Editing a minibinder against a GNAT family acetyltransferase

The target is a GNAT family acetyltransferase from Alphaproteobacteria.

Target sequence: MPEVMVLPELTATPIAGSDPALAEALAAAHLPTEDLADPGRYFFVFSDASGAICGFGGYELPGGHALIRSMVVPETARGRGLGSAILAALLDKVTAAGAREAWLFTKHAAPFFSHRGFRARARYEVPPPVLATKQASSVCPITAVVMSRPLPV

Starting binder sequence: DMEEEMIEMLKEIAKILEEMLEEIYKKFGFNSPEAKAFRPFVYAQLIIVNRLDKRYKERKRQQ

Folding the sequences together gives this model.
Amino acid sequence: MPEVMVLPELTATPIAGSDPALAEALAAAHLPTEDLADPGRYFFVFSDASGAICGFGGYELPGGHALIRSMVVPETARGRGLGSAILAALLDKVTAAGAREAWLFTKHAAPFFSHRGFRARARYEVPPPVLATKQASSVCPITAVVMSRPLPV
Amino acid sequence: DMEEEMIEMLKEIAKILEEMLEEIYKKFGFNSPEAKAFRPFVYAQLIIVNRLDKRYKERKRQQ
């Protein structure tokens, strides 16, 4: 059917960092799982209208800055706009929490985030509270790109 | 100007320290005593450069 494609509407359901489904999805994507149970982490499972799980994502608020993390979209779901929908939902959540900017670290998805308003930053540009997080300390400077974007006030 | 030159030198030092830390990770491991000993110097330099660069740019924007 030749409809105009729109971003899927997803339901974000909070989950505990200790939820095994989260750790399993992150491990399958080769993403860090060491700090999921630490305080100050906010994770979600994203579902479509049928209740099918479409992905996971989360954030931290170090020093009031938003750090987007742990985004996973199934490979078979690529091209459906799921990553964009999950990111939009996370950005809405951190904006509502009062963040003025969103930060992230990525090894493989810099082009995806660039198309969604993020730009690469040097590590000296990273706010110290973000730099001190386990996410920041678990990535290699050579293999990971740090990116940021502004958020609505 | 001399302040801008100083900040650029500190950025270069930060880059060198980041590269050294990466080599330490490769040789000894992320959780090695060597990495744990060196990491604070790299992070301290990054924080200092962040603070100085941000203040310098703010002053120049107001000129």
């Amino acid at each position: 059917m030749p409809e105009v494609m729109v971003l899927p509407e997803l339901t974000a359901t909070p989950i505990a960092g200790s939820d095994p489904a989260l750790a399993e999805a992150l491990a399958a994507a080769h993403l860090p799982t060491e700090d999921l149970a630490d305080p100050g982490r906010y994770f979600f499972v994203f579902s479509d209208a049928s209740g099918a799980i479409c992905g996971f994502g989360g954030y931290e608020l170090p020093g009031g800055h938003a750090l987007i993390r742990s985004m996973v979209v199934p490979e078979t779901a690529r091209g459906r706009g799921l990553g964009s929908a999950i990111l939009a939902a996370l950005l809405d959540k951190v904006t509502a929490a009062g963040a003025r900017e969103a930060w992230l670290f990525t090894k493989h998805a810099a082009p995806f985030f660039s198309h969604r308003g993020f730009r690469a930053r040097a590590r000296y540009e990273v706010p110290p509270p973000v730099l001190a997080t386990k996410q920041a300390s678990s990535v290699c400077p050579i293999t990971a790109v740090v990116m940021s974007r502004p958020l609505p006030v | 100007d001399m302040e801008e030159e100083m900040i650029e030198m500190l950025k270069e030092i930060a880059k060198i320290l980041e590269e050294m830390l990466e080599e330490i990770y490769k040789k000894f491991g992320f959780n090695s005593p060597e990495a744990k000993a060196f990491r604070p110097f790299v992070y301290a330099q990054l924080i200092i450069v962040n603070r100085l660069d941000k203040r310098y740019k703010e002053r120049k924007r107001q000129q």

All structures and effects on binding described here are computed predictions, not measurements.

Candidate 1 makes the edits E22N and K26P in the binder's first helix. It is a poorer predicted binder than the starting design and is set aside. Binder Glu22 originally rests against target Cys140 and Ile142, while binder Lys26 has no consistent partner. The candidate cannot be placed reliably on the target, so its new contacts are unknown. Asparagine has less reach than glutamate and proline disrupts a helix's backbone hydrogen bonds, so either edit could be responsible.

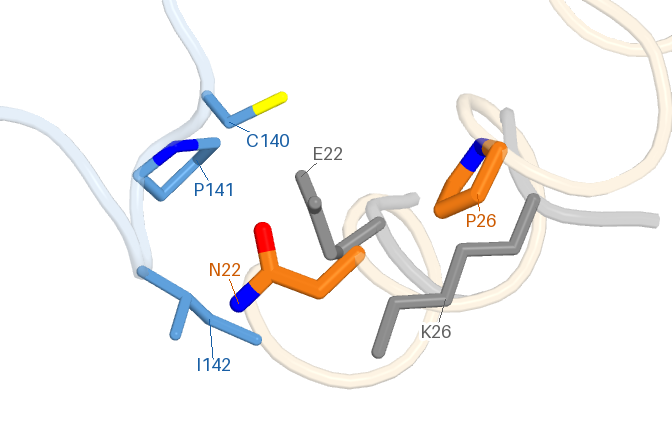
E22N and K26P are overlaid on the earlier pose near target Cys140, Pro141 and Ile142, with old side chains in gray, new ones in orange and target residues in blue. Dashes in these pictures mark polar contacts in a single prediction; the discussion ignores those that don't recur across predictions.

Candidate 2 combines F30Y, in the loop between the binder's helices, with V49S in the second helix. The modelled interface deteriorates sharply, and the starting design stays. Before the edits, binder Phe30 lies against target Ser137 and Ser138, and binder Val49 against target Tyr124. Afterward, no dependable binding arrangement emerges. Serine may be too small and polar to cover the target's ring, or the added hydroxyl in the binder's loop may fit badly.

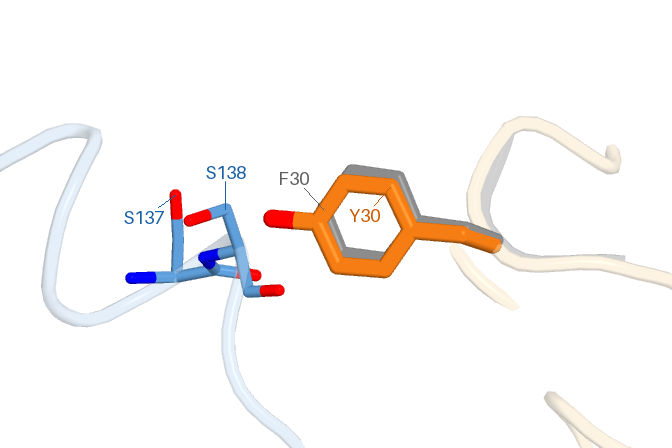
F30Y is superimposed on the earlier pose beside target Ser137 and Ser138.

Candidate 3 carries E22R in the first helix and I47D in the second. The result is a far poorer predicted binder, and neither edit is kept. The first edit reverses the charge next to target Cys140 and Ile142, and the second replaces the hydrocarbon touching target Pro128 with a carboxylate. The new complex is too uncertain to read. Pressing a charge against a proline ring would cost it its water without supplying a partner, though the arginine may also contribute.

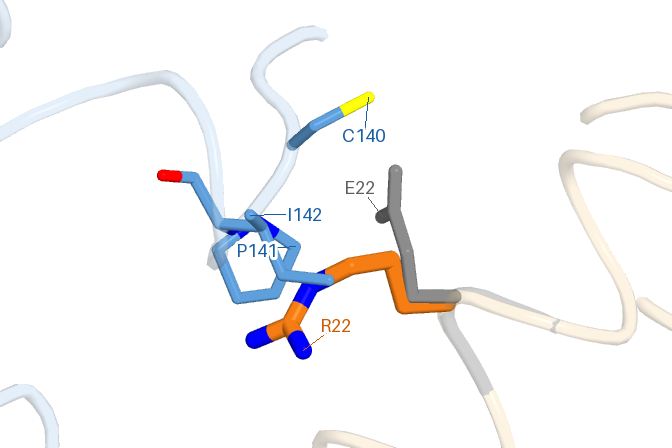
E22R is shown on the earlier pose with target Cys140, Pro141 and Ile142.

Candidate 4 introduces E19K in the first helix and N50F in the second. The modelled interface improves, making this the best design so far. Binder Asn50 hydrogen bonds to the backbone of target Tyr124, Glu125 and Val126 and touches target Pro128. Phenylalanine gives up those bonds and lies along the whole target stretch from Tyr124 to Pro128. Elsewhere, binder Glu22 gains contact with target Thr143 and binder Tyr25 with target Ile142, while binder Phe30 leaves target Ser137.

A broad ring plausibly suits this stretch, with its two prolines, better than a small amide does. Binder position 19 makes no lasting contact in either form, but its charge reversal is not tested separately. Both edits carry forward.

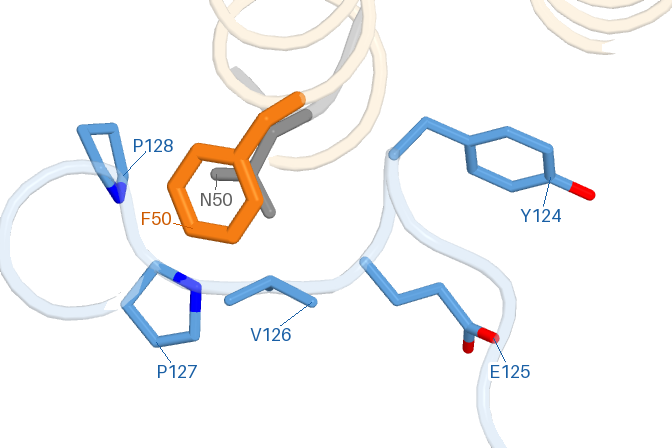
N50F is shown with target Tyr124 through Pro128.

Candidate 5 pairs K11R in the first helix with L46D in the second. It is a much poorer predicted binder than the best design so far and is dropped. Binder Lys11 leans on target Tyr124, and binder Leu46 sits among target Arg123, Tyr124 and Leu131. With the edits, the binder has no trustworthy placement. Aspartate might seem a good partner for the target's arginine, but it removes nonpolar surface from beside a ring and a leucine. That is a likely cost, although it cannot be separated from the effect of K11R.

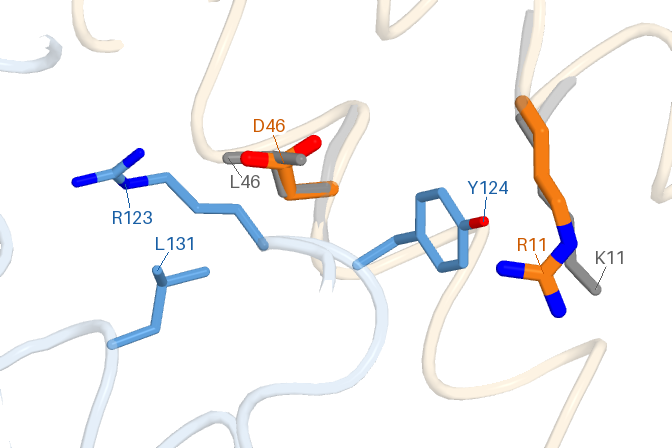
L46D and K11R are overlaid on the earlier pose by target Arg123, Tyr124 and Leu131.

Candidate 6 makes two edits in the second helix, Y43F and F50Y. This is a better predicted binder, and it becomes the best design so far. Binder Tyr43 touches target Leu131, Ala136 and Ser137 and hydrogen bonds to the alanine's backbone. In this model, binder Phe43 retains only the contact with target Leu131. Binder Tyr50 covers the same target residues as the phenylalanine it replaces. The contacts do not explain the gain, but they suggest that the hydrogen bond from binder position 43 is dispensable.

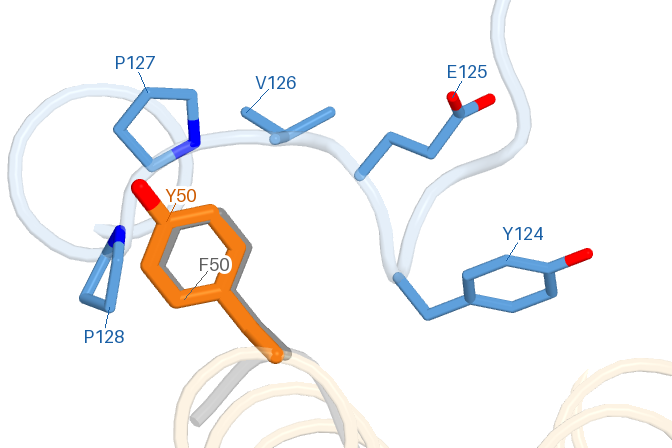
F50Y appears alongside target Tyr124 through Pro128.

Candidate 7 tests A14L and E22M, both in the first helix. The modelled interface deteriorates, so both are discarded. Binder Ala14 only grazes target Tyr124, whereas leucine presses against it. Binder Met22 keeps the glutamate's contact with target Ile142 and adds target Pro141. Meanwhile, binder Lys15 loses its contact with target Tyr124. The leucine may be displacing a useful neighbor, so that more contact at the edited positions comes at a price elsewhere.

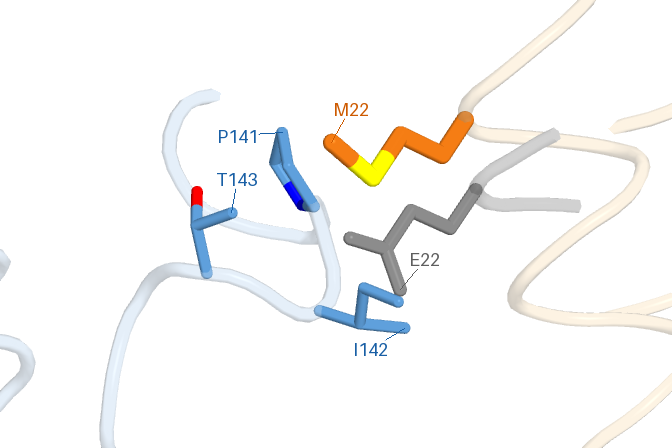
E22M is shown near target Pro141, Ile142 and Thr143.

Candidate 8 has the single first-helix edit A14M. A poorer predicted binder results, and alanine stays. Binder Met14 finds no stable contact to replace the alanine's light touch on target Tyr124, and binder Lys15 again comes away from that ring. Two larger side chains now coincide with the same loss, which suggests that a small residue here leaves room for the target's tyrosine to settle against the helix.

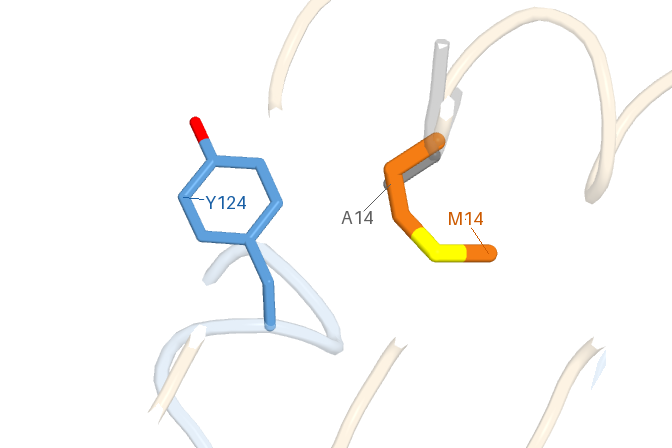
A14M is shown with target Tyr124.

Candidate 9 makes K11L alone, in the first helix. The modelled interface deteriorates severely, and the edit is rejected. Binder Lys11 lies against target Tyr124, but with leucine the prediction settles on no reliable complex. Lysine can lay its flexible carbon chain along a ring while keeping its charged tip in water. The shorter, branched and uncharged leucine may be unable to reproduce that arrangement, despite being more hydrophobic.

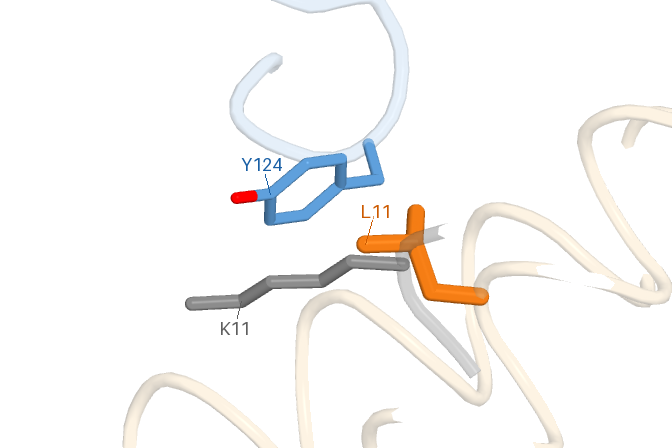
K11L is drawn with target Tyr124.

Candidate 10 places Y25E late in the first helix. The modelled interface improves, and this is now the best design so far. Binder Tyr25 rests on target Cys140 and Ile142. Glutamate keeps the contact with target Ile142 and adds a hydrogen bond to its backbone. Binder Glu18 also gains a salt bridge with target Arg123, and binder Phe30 gains contacts with target Val139 and Pro141.

Loops often leave backbone NH groups exposed, and a carboxylate is a good acceptor for them. The gain belongs to this one edit, and it probably reflects both the new bond and better seating of the surrounding residues.

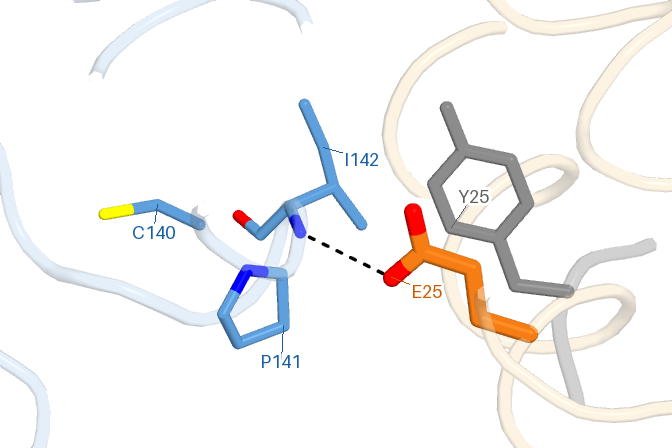
Y25E is shown beside target Cys140, Pro141 and Ile142.

Candidate 11 combines M20I in the first helix with Y50F in the second. The modelled interface is essentially unchanged, and the best design so far is retained. Binder position 20 does not engage the target as either methionine or isoleucine. Binder Phe50 spans target Tyr124 through Pro128 just as tyrosine does, suggesting that the ring matters more than its hydroxyl.

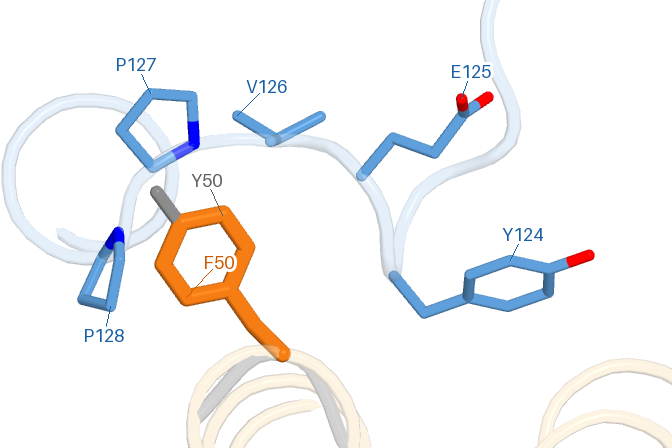
Y50F is shown along target Tyr124 through Pro128.

Candidate 12 joins Q45H to Y50F, both in the second helix. As a predicted binder it is about level with the best design so far, and it is not adopted. Neither glutamine nor histidine at binder position 45 has a regular target partner, and the ring at binder position 50 keeps its contacts. The apparent equivalence of the two rings hints that Y43F drives the gain in candidate 6, although no candidate isolates it.

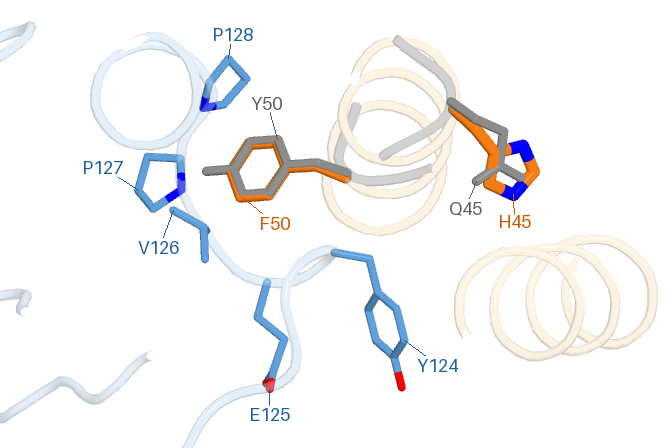
Y50F and Q45H are drawn with target Tyr124 through Pro128.

Candidate 13 carries E25Y in the first helix and R51T in the second. It is a poorer predicted binder and goes no further. Binder Tyr25 still touches target Ile142 but lacks the backbone hydrogen bond. The salt bridge between binder Glu18 and target Arg123 disappears, and binder Phe30 loses target Val139 and Cys140. This largely reverses the changes in candidate 10, supporting the value of the glutamate. Binder Thr51 also loses the arginine's faint contact with target Pro128, which may add to the cost.

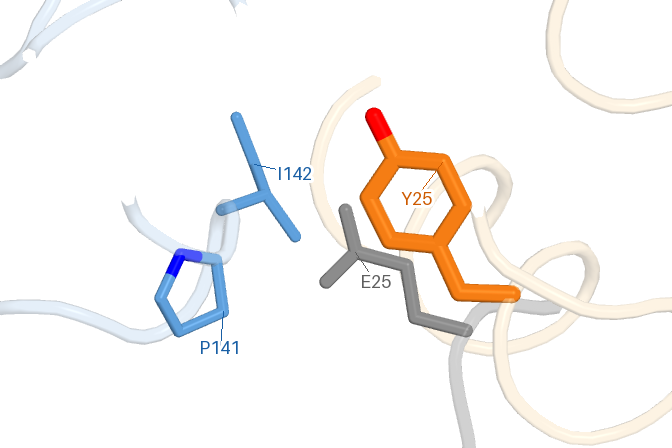
E25Y appears next to target Pro141 and Ile142.

Candidate 14 makes K11R in the first helix and R51D in the second. The modelled interface deteriorates, and neither edit carries forward. Binder Arg11 lies on target Tyr124 as lysine does, while binder Asp51 gives up a marginal contact with target Pro128. These small differences do not account for the outcome. The shape of the arginine's tip or the charge reversal could each play a part.

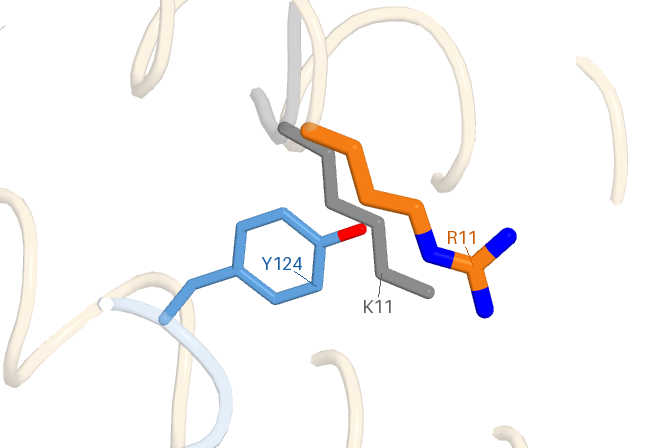
K11R is shown beside target Tyr124.

Candidate 15 edits the same positions with K11T and R51A. The outcome is a far poorer predicted binder, so the best design so far stands. Binder Thr11 still touches target Tyr124, and binder Ala51 has no persistent contact. Farther away, binder Tyr50 loses target Tyr124, and binder Glu18 loses its salt bridge with target Arg123. Together with K11L, this suggests that a shorter, branched residue at binder position 11 unsettles the fit around the target's tyrosine, though R51A may share the responsibility.

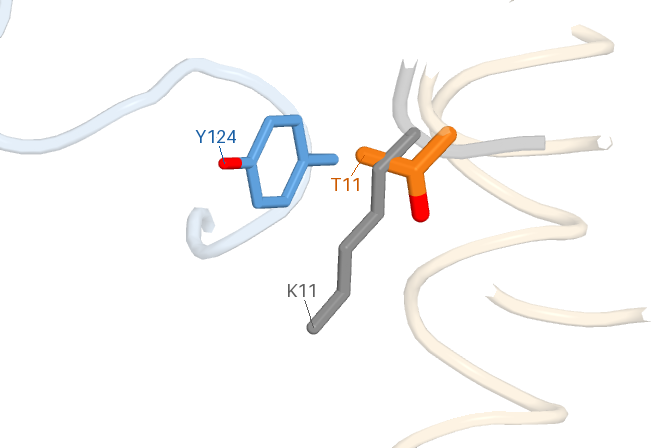
K11T is drawn next to target Tyr124.

Candidate 16 introduces R39H and I47Y in the second helix. With this pair the modelled interface deteriorates, and both edits are left out. Binder Arg39 only brushes target Ser137, whereas histidine rests on it and hydrogen bonds to its backbone. Binder Tyr47 keeps the isoleucine's contact with target Pro128 and reaches target Leu131 as well. However, binder Glu22 and Phe43 both lose target Ile142. The new contacts may shift the binder away from a more valuable part of the target.

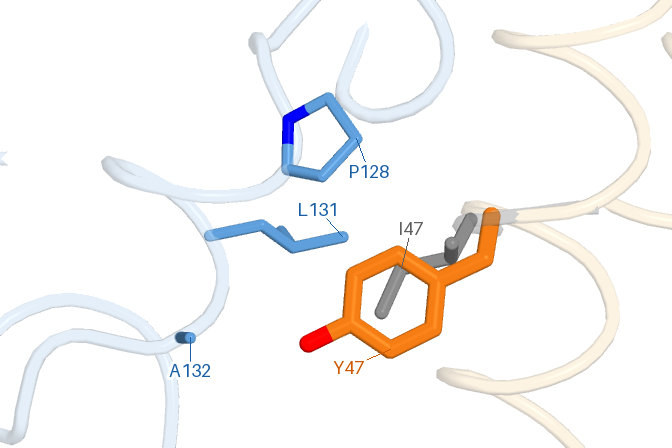
I47Y is shown with target Pro128, Leu131 and Ala132.

The best design overall is candidate 10, which differs from the start by E19K, Y25E, Y43F and N50Y. It is a far better predicted binder than the starting design, and its interface is modelled with confidence.

Final binder sequence: DMEEEMIEMLKEIAKILEKMLEEIEKKFGFNSPEAKAFRPFVFAQLIIVYRLDKRYKERKRQQ

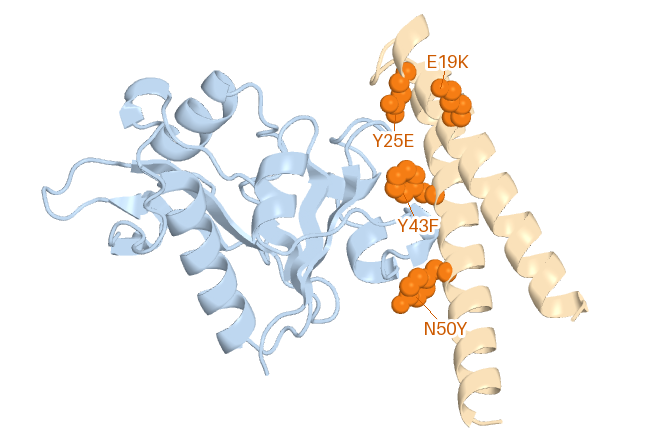
The whole final complex is shown with the target in pale blue, the binder in pale orange and the side chains that differ from the start as orange spheres.

The predictions favor a binder that holds two parts of this target at once. The first runs from target Arg123 to Leu131. Here binder Lys11, Lys15, Leu46 and Val49 surround target Tyr124, with lysine the preferred residue among those tried at position 11 and a small alanine preferred at position 14. Binder Glu18 supplies an acidic partner for target Arg123, and binder Ile47 gives nonpolar cover to target Pro128. An aromatic ring at binder position 50, either tyrosine or phenylalanine, lies along target Tyr124 through Pro128.

The second part is the loop around target Ile142. The predictions favor glutamate at binder position 25 to bond with its backbone, supported by packing from binder Glu18, Leu21 and Glu22. Binder Phe30 covers target Ser138 through Pro141, and in the final model binder Phe43 links the two parts by touching target Leu131, Ala136, Ser137 and Ile142.

The clearest edits to avoid are K11L and A14M, each unfavorable alone. Paired edits argue more tentatively against aspartate or serine in the nonpolar patch at binder positions 46, 47 and 49, against proline in the first helix, and against replacing binder Glu22 or Arg51. The predictions also disfavor added bulk that gains a local contact while giving up existing ones at target Tyr124 or Ile142.